Scientist: The target is maleylacetoacetate isomerase/maleylpyruvate isomerase from Pseudomonadota.

Target sequence: MSTLALYTYFRSSAAYRVRIALNLKGLTAEQVPVHLLRDGGEQLKPGYLELNPQGQLPTLAVIDDAVGGSRHLLTQSLAIVEYLEEVHPTPALLPTDPIARAQARAVALAIACDIHPLNNLRVQKYLKGEMGVDEERAGRWVRHWMETGLAAVEAMVKPHAGRFCFGDTPGLADLVLVPQMFNARRFNADLGACPTLVAIDAAASALPAFADAAPERQADAPA

Starting minibinder: NELDPNSPAGRRLRRVKIAVLLFRPPDSSPAGLDALYERVRDHRGTFGVDVDRALFDRALAAANQ

Folding the sequences together gives this model.
Amino acid sequence: MSTLALYTYFRSSAAYRVRIALNLKGLTAEQVPVHLLRDGGEQLKPGYLELNPQGQLPTLAVIDDAVGGSRHLLTQSLAIVEYLEEVHPTPALLPTDPIARAQARAVALAIACDIHPLNNLRVQKYLKGEMGVDEERAGRWVRHWMETGLAAVEAMVKPHAGRFCFGDTPGLADLVLVPQMFNARRFNADLGACPTLVAIDAAASALPAFADAAPERQADAPA
Amino acid sequence: NELDPNSPAGRRLRRVKIAVLLFRPPDSSPAGLDALYERVRDHRGTFGVDVDRALFDRALAAANQ
């Protein structure tokens, strides 16, 4: 018998990506909440750092339930999604053509490497704490990098877009985009330059795999 | 009700079961199980519950099924 366990927080964008991927693959993982705000952040406590030394969500535990069975801790949401794609290739999250695969990955990486990290909680805490940036300026930082980054993603996606980023089947680019669009709205970023991404986000969010993964649907979401 | 996986008590049991599965040693000696209990209890910061020995024993029983 085997167990998947996802260390998650309802509003973590990176954990949200993995929740969508699990749903698209028809997989069930035990949800283990890690509160990013309680007691200064549970992700920074020794118990979690033992699982993931980066102190970030998500972590996917891949466990053989047998006594003496293997136990693996996978970190980085895109690496986790690639792992899931490799061991459960159907339904596919990436196209088969190598150029199309590279283009889909480029969209995912533009968000995961160049947009999300700049607006992450740990950067916000450092700006406000160590650098003394006030709330209004910290908010402007977040909106600036989301708006700049998403305008570029709009241009990258537009030549390939159908109902979703790469045609009419949701995949890797979509499962990374939807969490970023959630944060963009949460922080009041101006999405006027991104009509293609707005349409895709609406279409993807209507699918059960995306809807069920939404932050407000998670057991650890506040009532 | 711990038997209902969607109840708060059921979710709590399953989270402790994950910690048991993750940290369980290859052997099941009484000293090994006592050490496992201590480690699972100290891991509590990641699942937001206090783990007493009774809860640990139920999670261990669930992990052994």

Every structure and effect here is a computed prediction, with nothing measured in a lab.

What does F to L at binder position 47 do?

Colleague: It is computed to be unfavorable, so the starting design remains the parent. In helix 2, F47 only grazes the target's P33, and leucine only grazes V32. The binder's L22 and T46 gain contacts, so the contacts don't explain the decline.

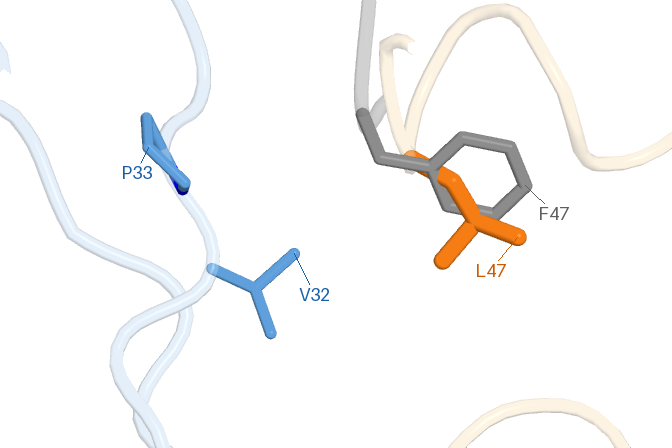
F to L at 47 near target V32 and P33, with the old side chain gray, the new one orange and target residues blue. Only one of the repeated predictions is pictured each time, with dashes for its possible hydrogen bonds; a bond that most other predictions lack is treated as absent in the text.

Scientist: What about L to Y at position 21, P to N at 26 and H to F at 43?

Colleague: This variant is expected to be a stronger binder and becomes the parent. Position 21, in helix 1, still rests against target I63 and D65, and loop position 26 still skims V67 and G68. F43 keeps histidine's contacts with target G47 and L51 and adds Y7. A nonpolar ring may suit that patch, though no substitution is isolated.

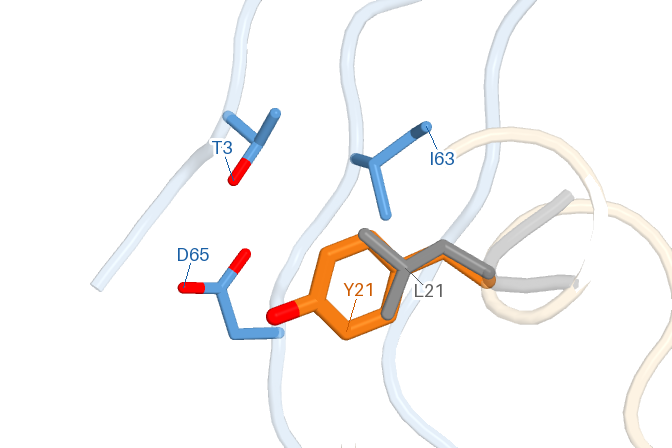
L to Y at 21, with target T3, I63 and D65.

Scientist: And R to H at position 24, R to I at 44 and F to W at 47?

Colleague: Together they are predicted to be very harmful. H24 loses arginine's hydrogen bonds to target D65 and R71, and I44 loses a faint contact with V32. The parent's F47 now lies against target V34, E42 and Y48, whereas tryptophan meets Y7 and Y48. Any of these changes could be responsible.

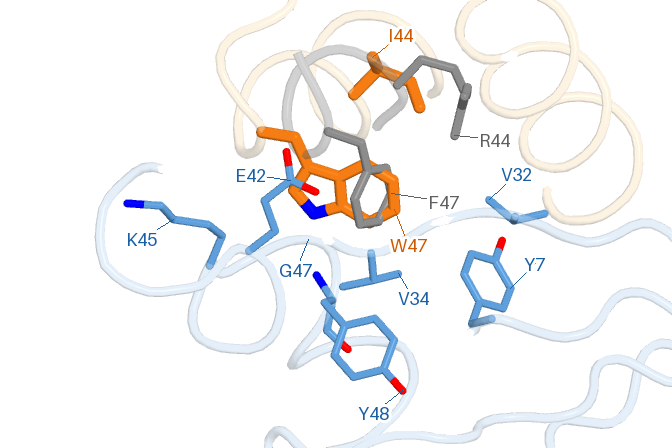
F to W at 47 and R to I at 44, with target Y7, V32, V34, E42 and Y48.

Scientist: How does F to L at position 47 fare in this parent?

Colleague: It is computed to be strongly unfavorable. The binder no longer has a reliable placement. Perhaps leucine cannot span the target's V34, E42 and Y48 as the ring does.

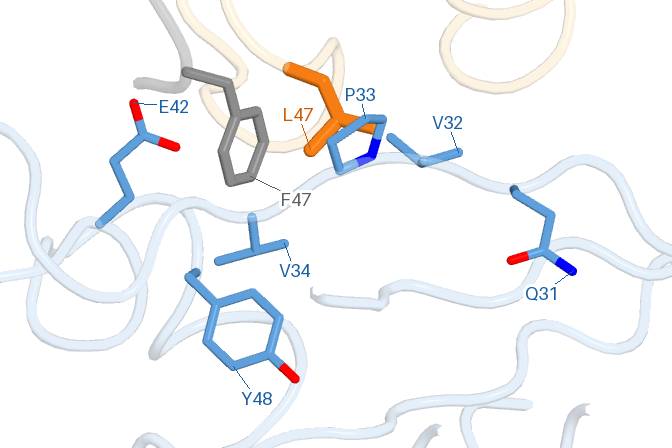
F to L at 47, overlaid on the parent's pose, with target V34, E42 and Y48.

Scientist: What about F to K at position 43?

Colleague: Expect a much weaker binder, with no dependable predicted pose. Lysine probably puts a charge where the target's Y7, G47 and L51 prefer a ring.

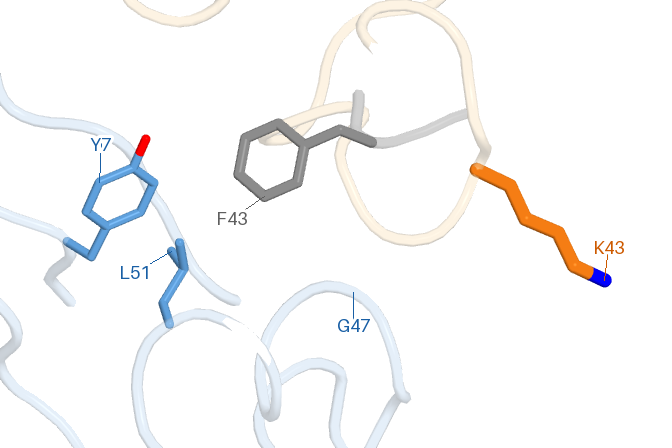
F to K at 43, overlaid on the parent's pose, with target Y7, G47 and L51.

Scientist: And Y to F at position 21, N to I at 26 and F to R at 47?

Colleague: That combination is predicted to be very harmful, and its placement is uncertain. Arginine may fit poorly against target V34 and Y48, but the changes beside I63 and V67 could also contribute.

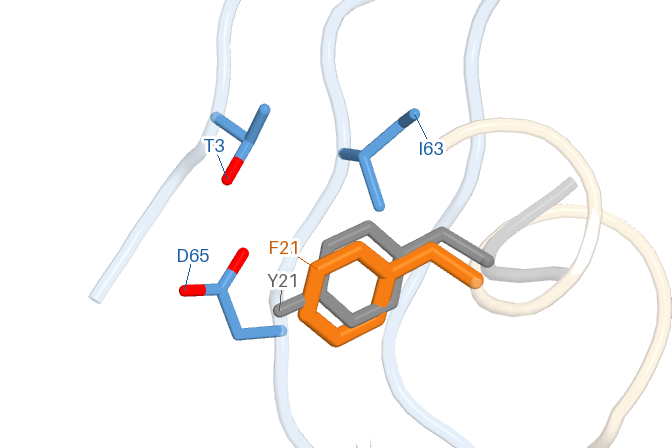
Y to F at 21, overlaid on the parent's pose, with target T3, I63 and D65.

Scientist: How about Y to E at position 21, R to E at 39 and F to V at 47?

Colleague: These are computed to be highly unfavorable, leaving no trustworthy pose. Judging from the parent, E21 would face the target's acidic D65, and E39 would turn a salt bridge with target E50 into repulsion. Valine may also be too short at 47. Their effects can't be separated.

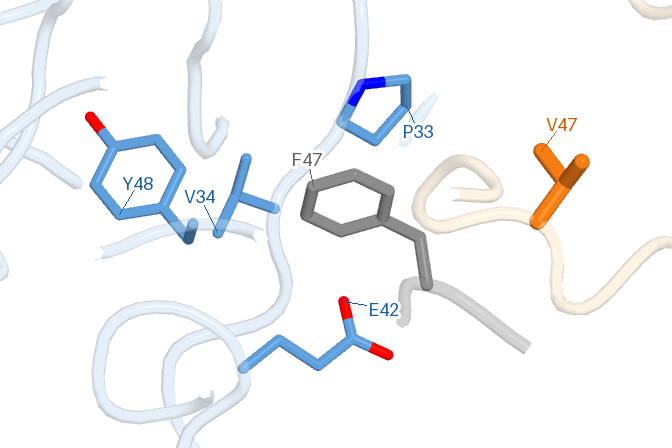
F to V at 47, overlaid on the parent's pose, with target V34, E42 and Y48.

Scientist: What does R to K at position 24 do?

Colleague: It is predicted to be harmful. This loop residue keeps its backbone hydrogen bond to target R71 but loses the bond to D65's backbone and the packing against V67. Since the charge is unchanged, arginine's flat, hydrogen-bonding tip seems to matter.

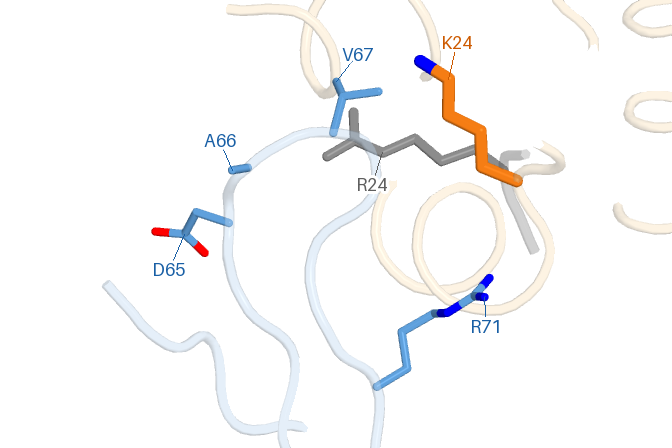
R to K at 24, with target D65, V67 and R71.

Scientist: And F to M at position 47?

Colleague: That is predicted to be harmless, without a gain, so the parent keeps phenylalanine. Methionine retains target V34 and Y48 and trades E42 for Y7. Its flexible, unbranched chain may adapt where leucine cannot.

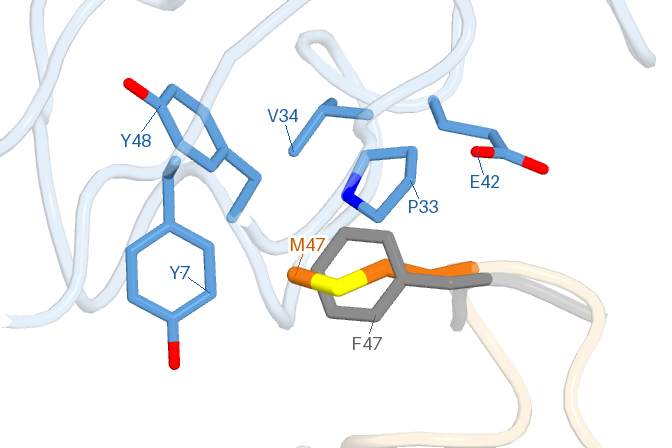
F to M at 47, with target Y7, V34, E42 and Y48.

Scientist: What about R to N at position 14 with R to K at 39?

Colleague: The pair is computed to be neutral and isn't kept. N14 still touches target E30 but loses the salt bridge, while K39 preserves the bridge to target E50. The bridge from 14 appears dispensable in this parent.

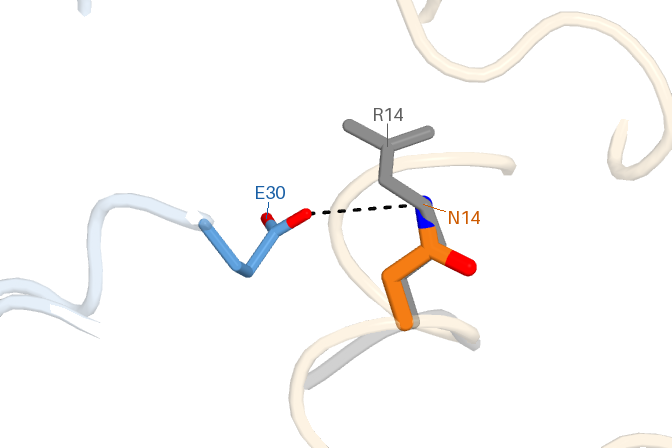
R to N at 14, with target E30.

Scientist: And I to V at position 18?

Colleague: Binding is expected to be about the same, and isoleucine stays. Valine still sits against the target's A5 and E30, so a smaller nonpolar group seems sufficient on these strands.

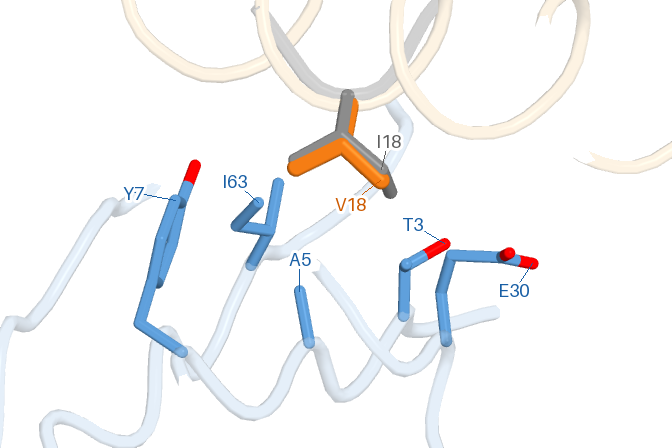
I to V at 18, with target A5 and E30.

Scientist: What happens with R to M at position 44?

Colleague: It is predicted to be very harmful. Arginine merely brushes target V32, and methionine makes no lasting contact. The binder's T46 loses a backbone hydrogen bond to target K45, but that also happens in neutral variants, so the contacts don't explain this result.

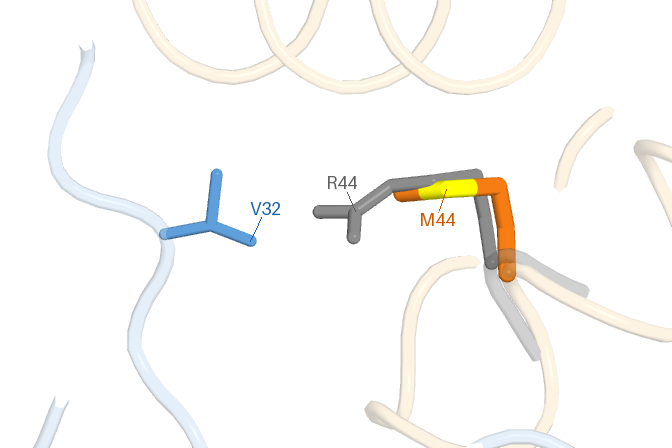
R to M at 44, with target V32.

Scientist: And R to Q at position 15?

Colleague: This substitution is computed to be favorable and is carried forward. Arginine touches target P33 and forms a salt bridge with E30. Glutamine gives those up, keeps the hydrogen bond to Q31's backbone and settles against V32. The binder's R11 also reaches target A219. A shorter, neutral donor may fit this strand better.

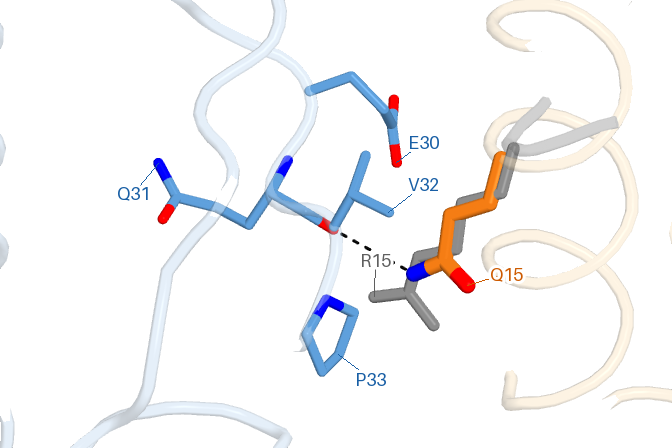
R to Q at 15, with target E30, Q31, V32 and P33.

Scientist: How about L to F at position 22 and R to Q at 39?

Colleague: The variant is expected to be a far weaker binder, with no credible placement. The parent's L22 nestles against target I63 while its backbone bonds to R71, and a ring might crowd that site. Q39 cannot form the salt bridge to target E50. Either could matter.

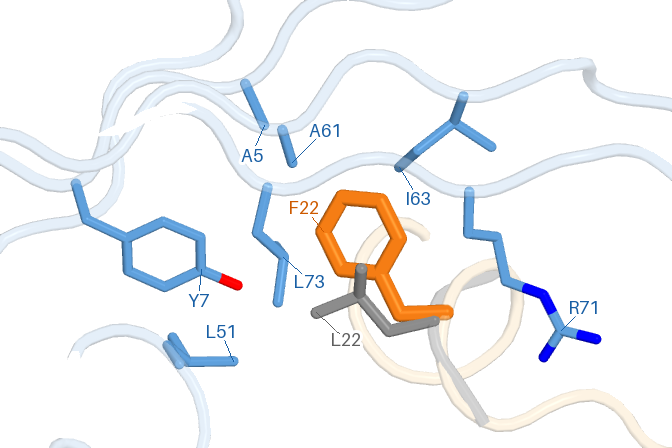
L to F at 22, overlaid on the parent's pose, with target Y7, I63, R71 and L73.

Scientist: What about Y to L at position 21 with F to M at 47?

Colleague: They are predicted to be helpful, giving a new parent. L21 keeps target I63 and D65. M47 trades target V34 and E42 for Y7, retaining Y48 and a backbone hydrogen bond to R38. The binder's L22 also gains Y7. Methionine alone is neutral in an earlier parent, but neither substitution is isolated here.

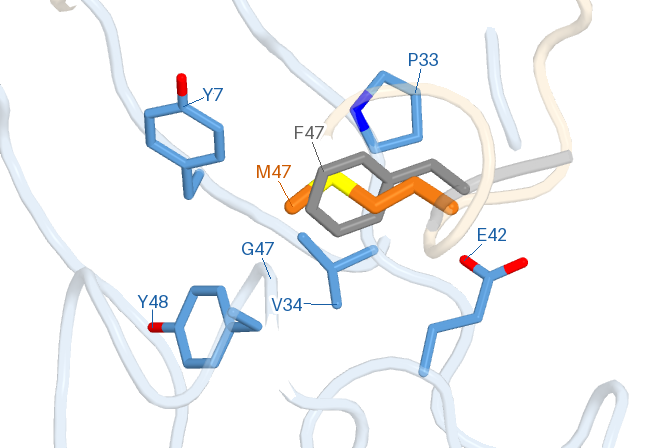
F to M at 47, with target Y7, V34, E42 and Y48.

Scientist: And S to T at position 28?

Colleague: It is computed to make little difference, so serine stays. This loop position goes from no stable contact to skimming target V67, probably too little to matter.

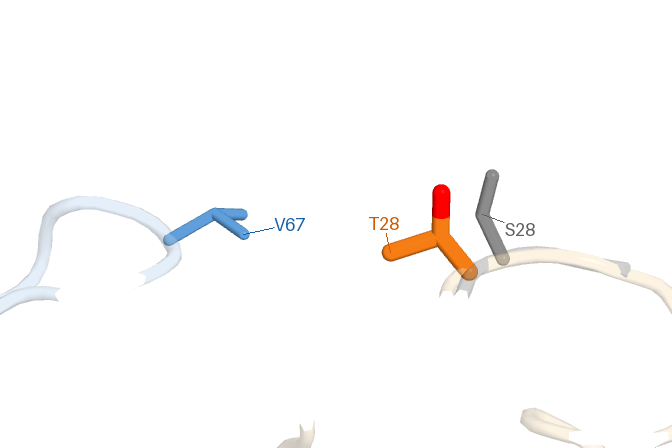
S to T at 28, with target V67.

Scientist: Which design is best overall?

Colleague: The one carrying Q15, N26, F43 and M47, with leucine restored at 21. Its interface is confidently modelled, and it is expected to be a much stronger binder than the start.

Final sequence: NELDPNSPAGRRLRQVKIAVLLFRPNDSSPAGLDALYERVRDFRGTMGVDVDRALFDRALAAANQ

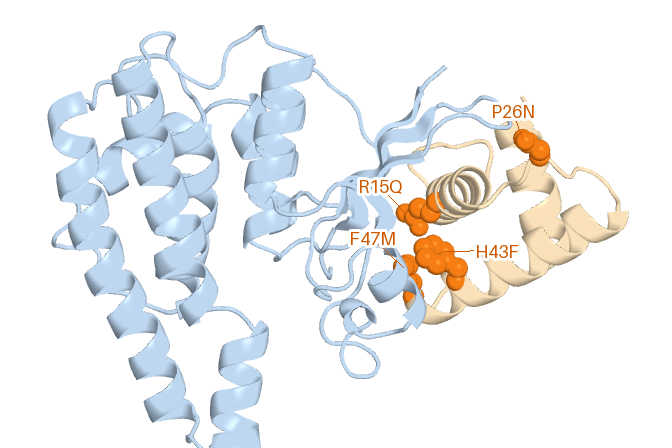
The final complex, with the target pale blue, the binder pale orange and side chains that differ from the start as orange spheres.

Scientist: What does this target want from a binder?

Colleague: In helix 1, the predictions favor aliphatic side chains at 18, 21 and 22 against the target's A5, Y7 and I63, and glutamine at 15 bonding to Q31's backbone. In the loop, they favor arginine at 24, reaching the backbone of target D65. In helix 2, they favor phenylalanine at 43 and methionine or phenylalanine at 47, around target Y7, Y48 and L51. Arginine at 44 is favored for unclear reasons, and a positive charge at 39 appears to suit target E50.

They argue against lysine at binder positions 24 or 43, leucine at 47 and methionine at 44. Acidic residues at 21 or 39 and a ring at 22 also look risky, though that evidence comes only from combined substitutions.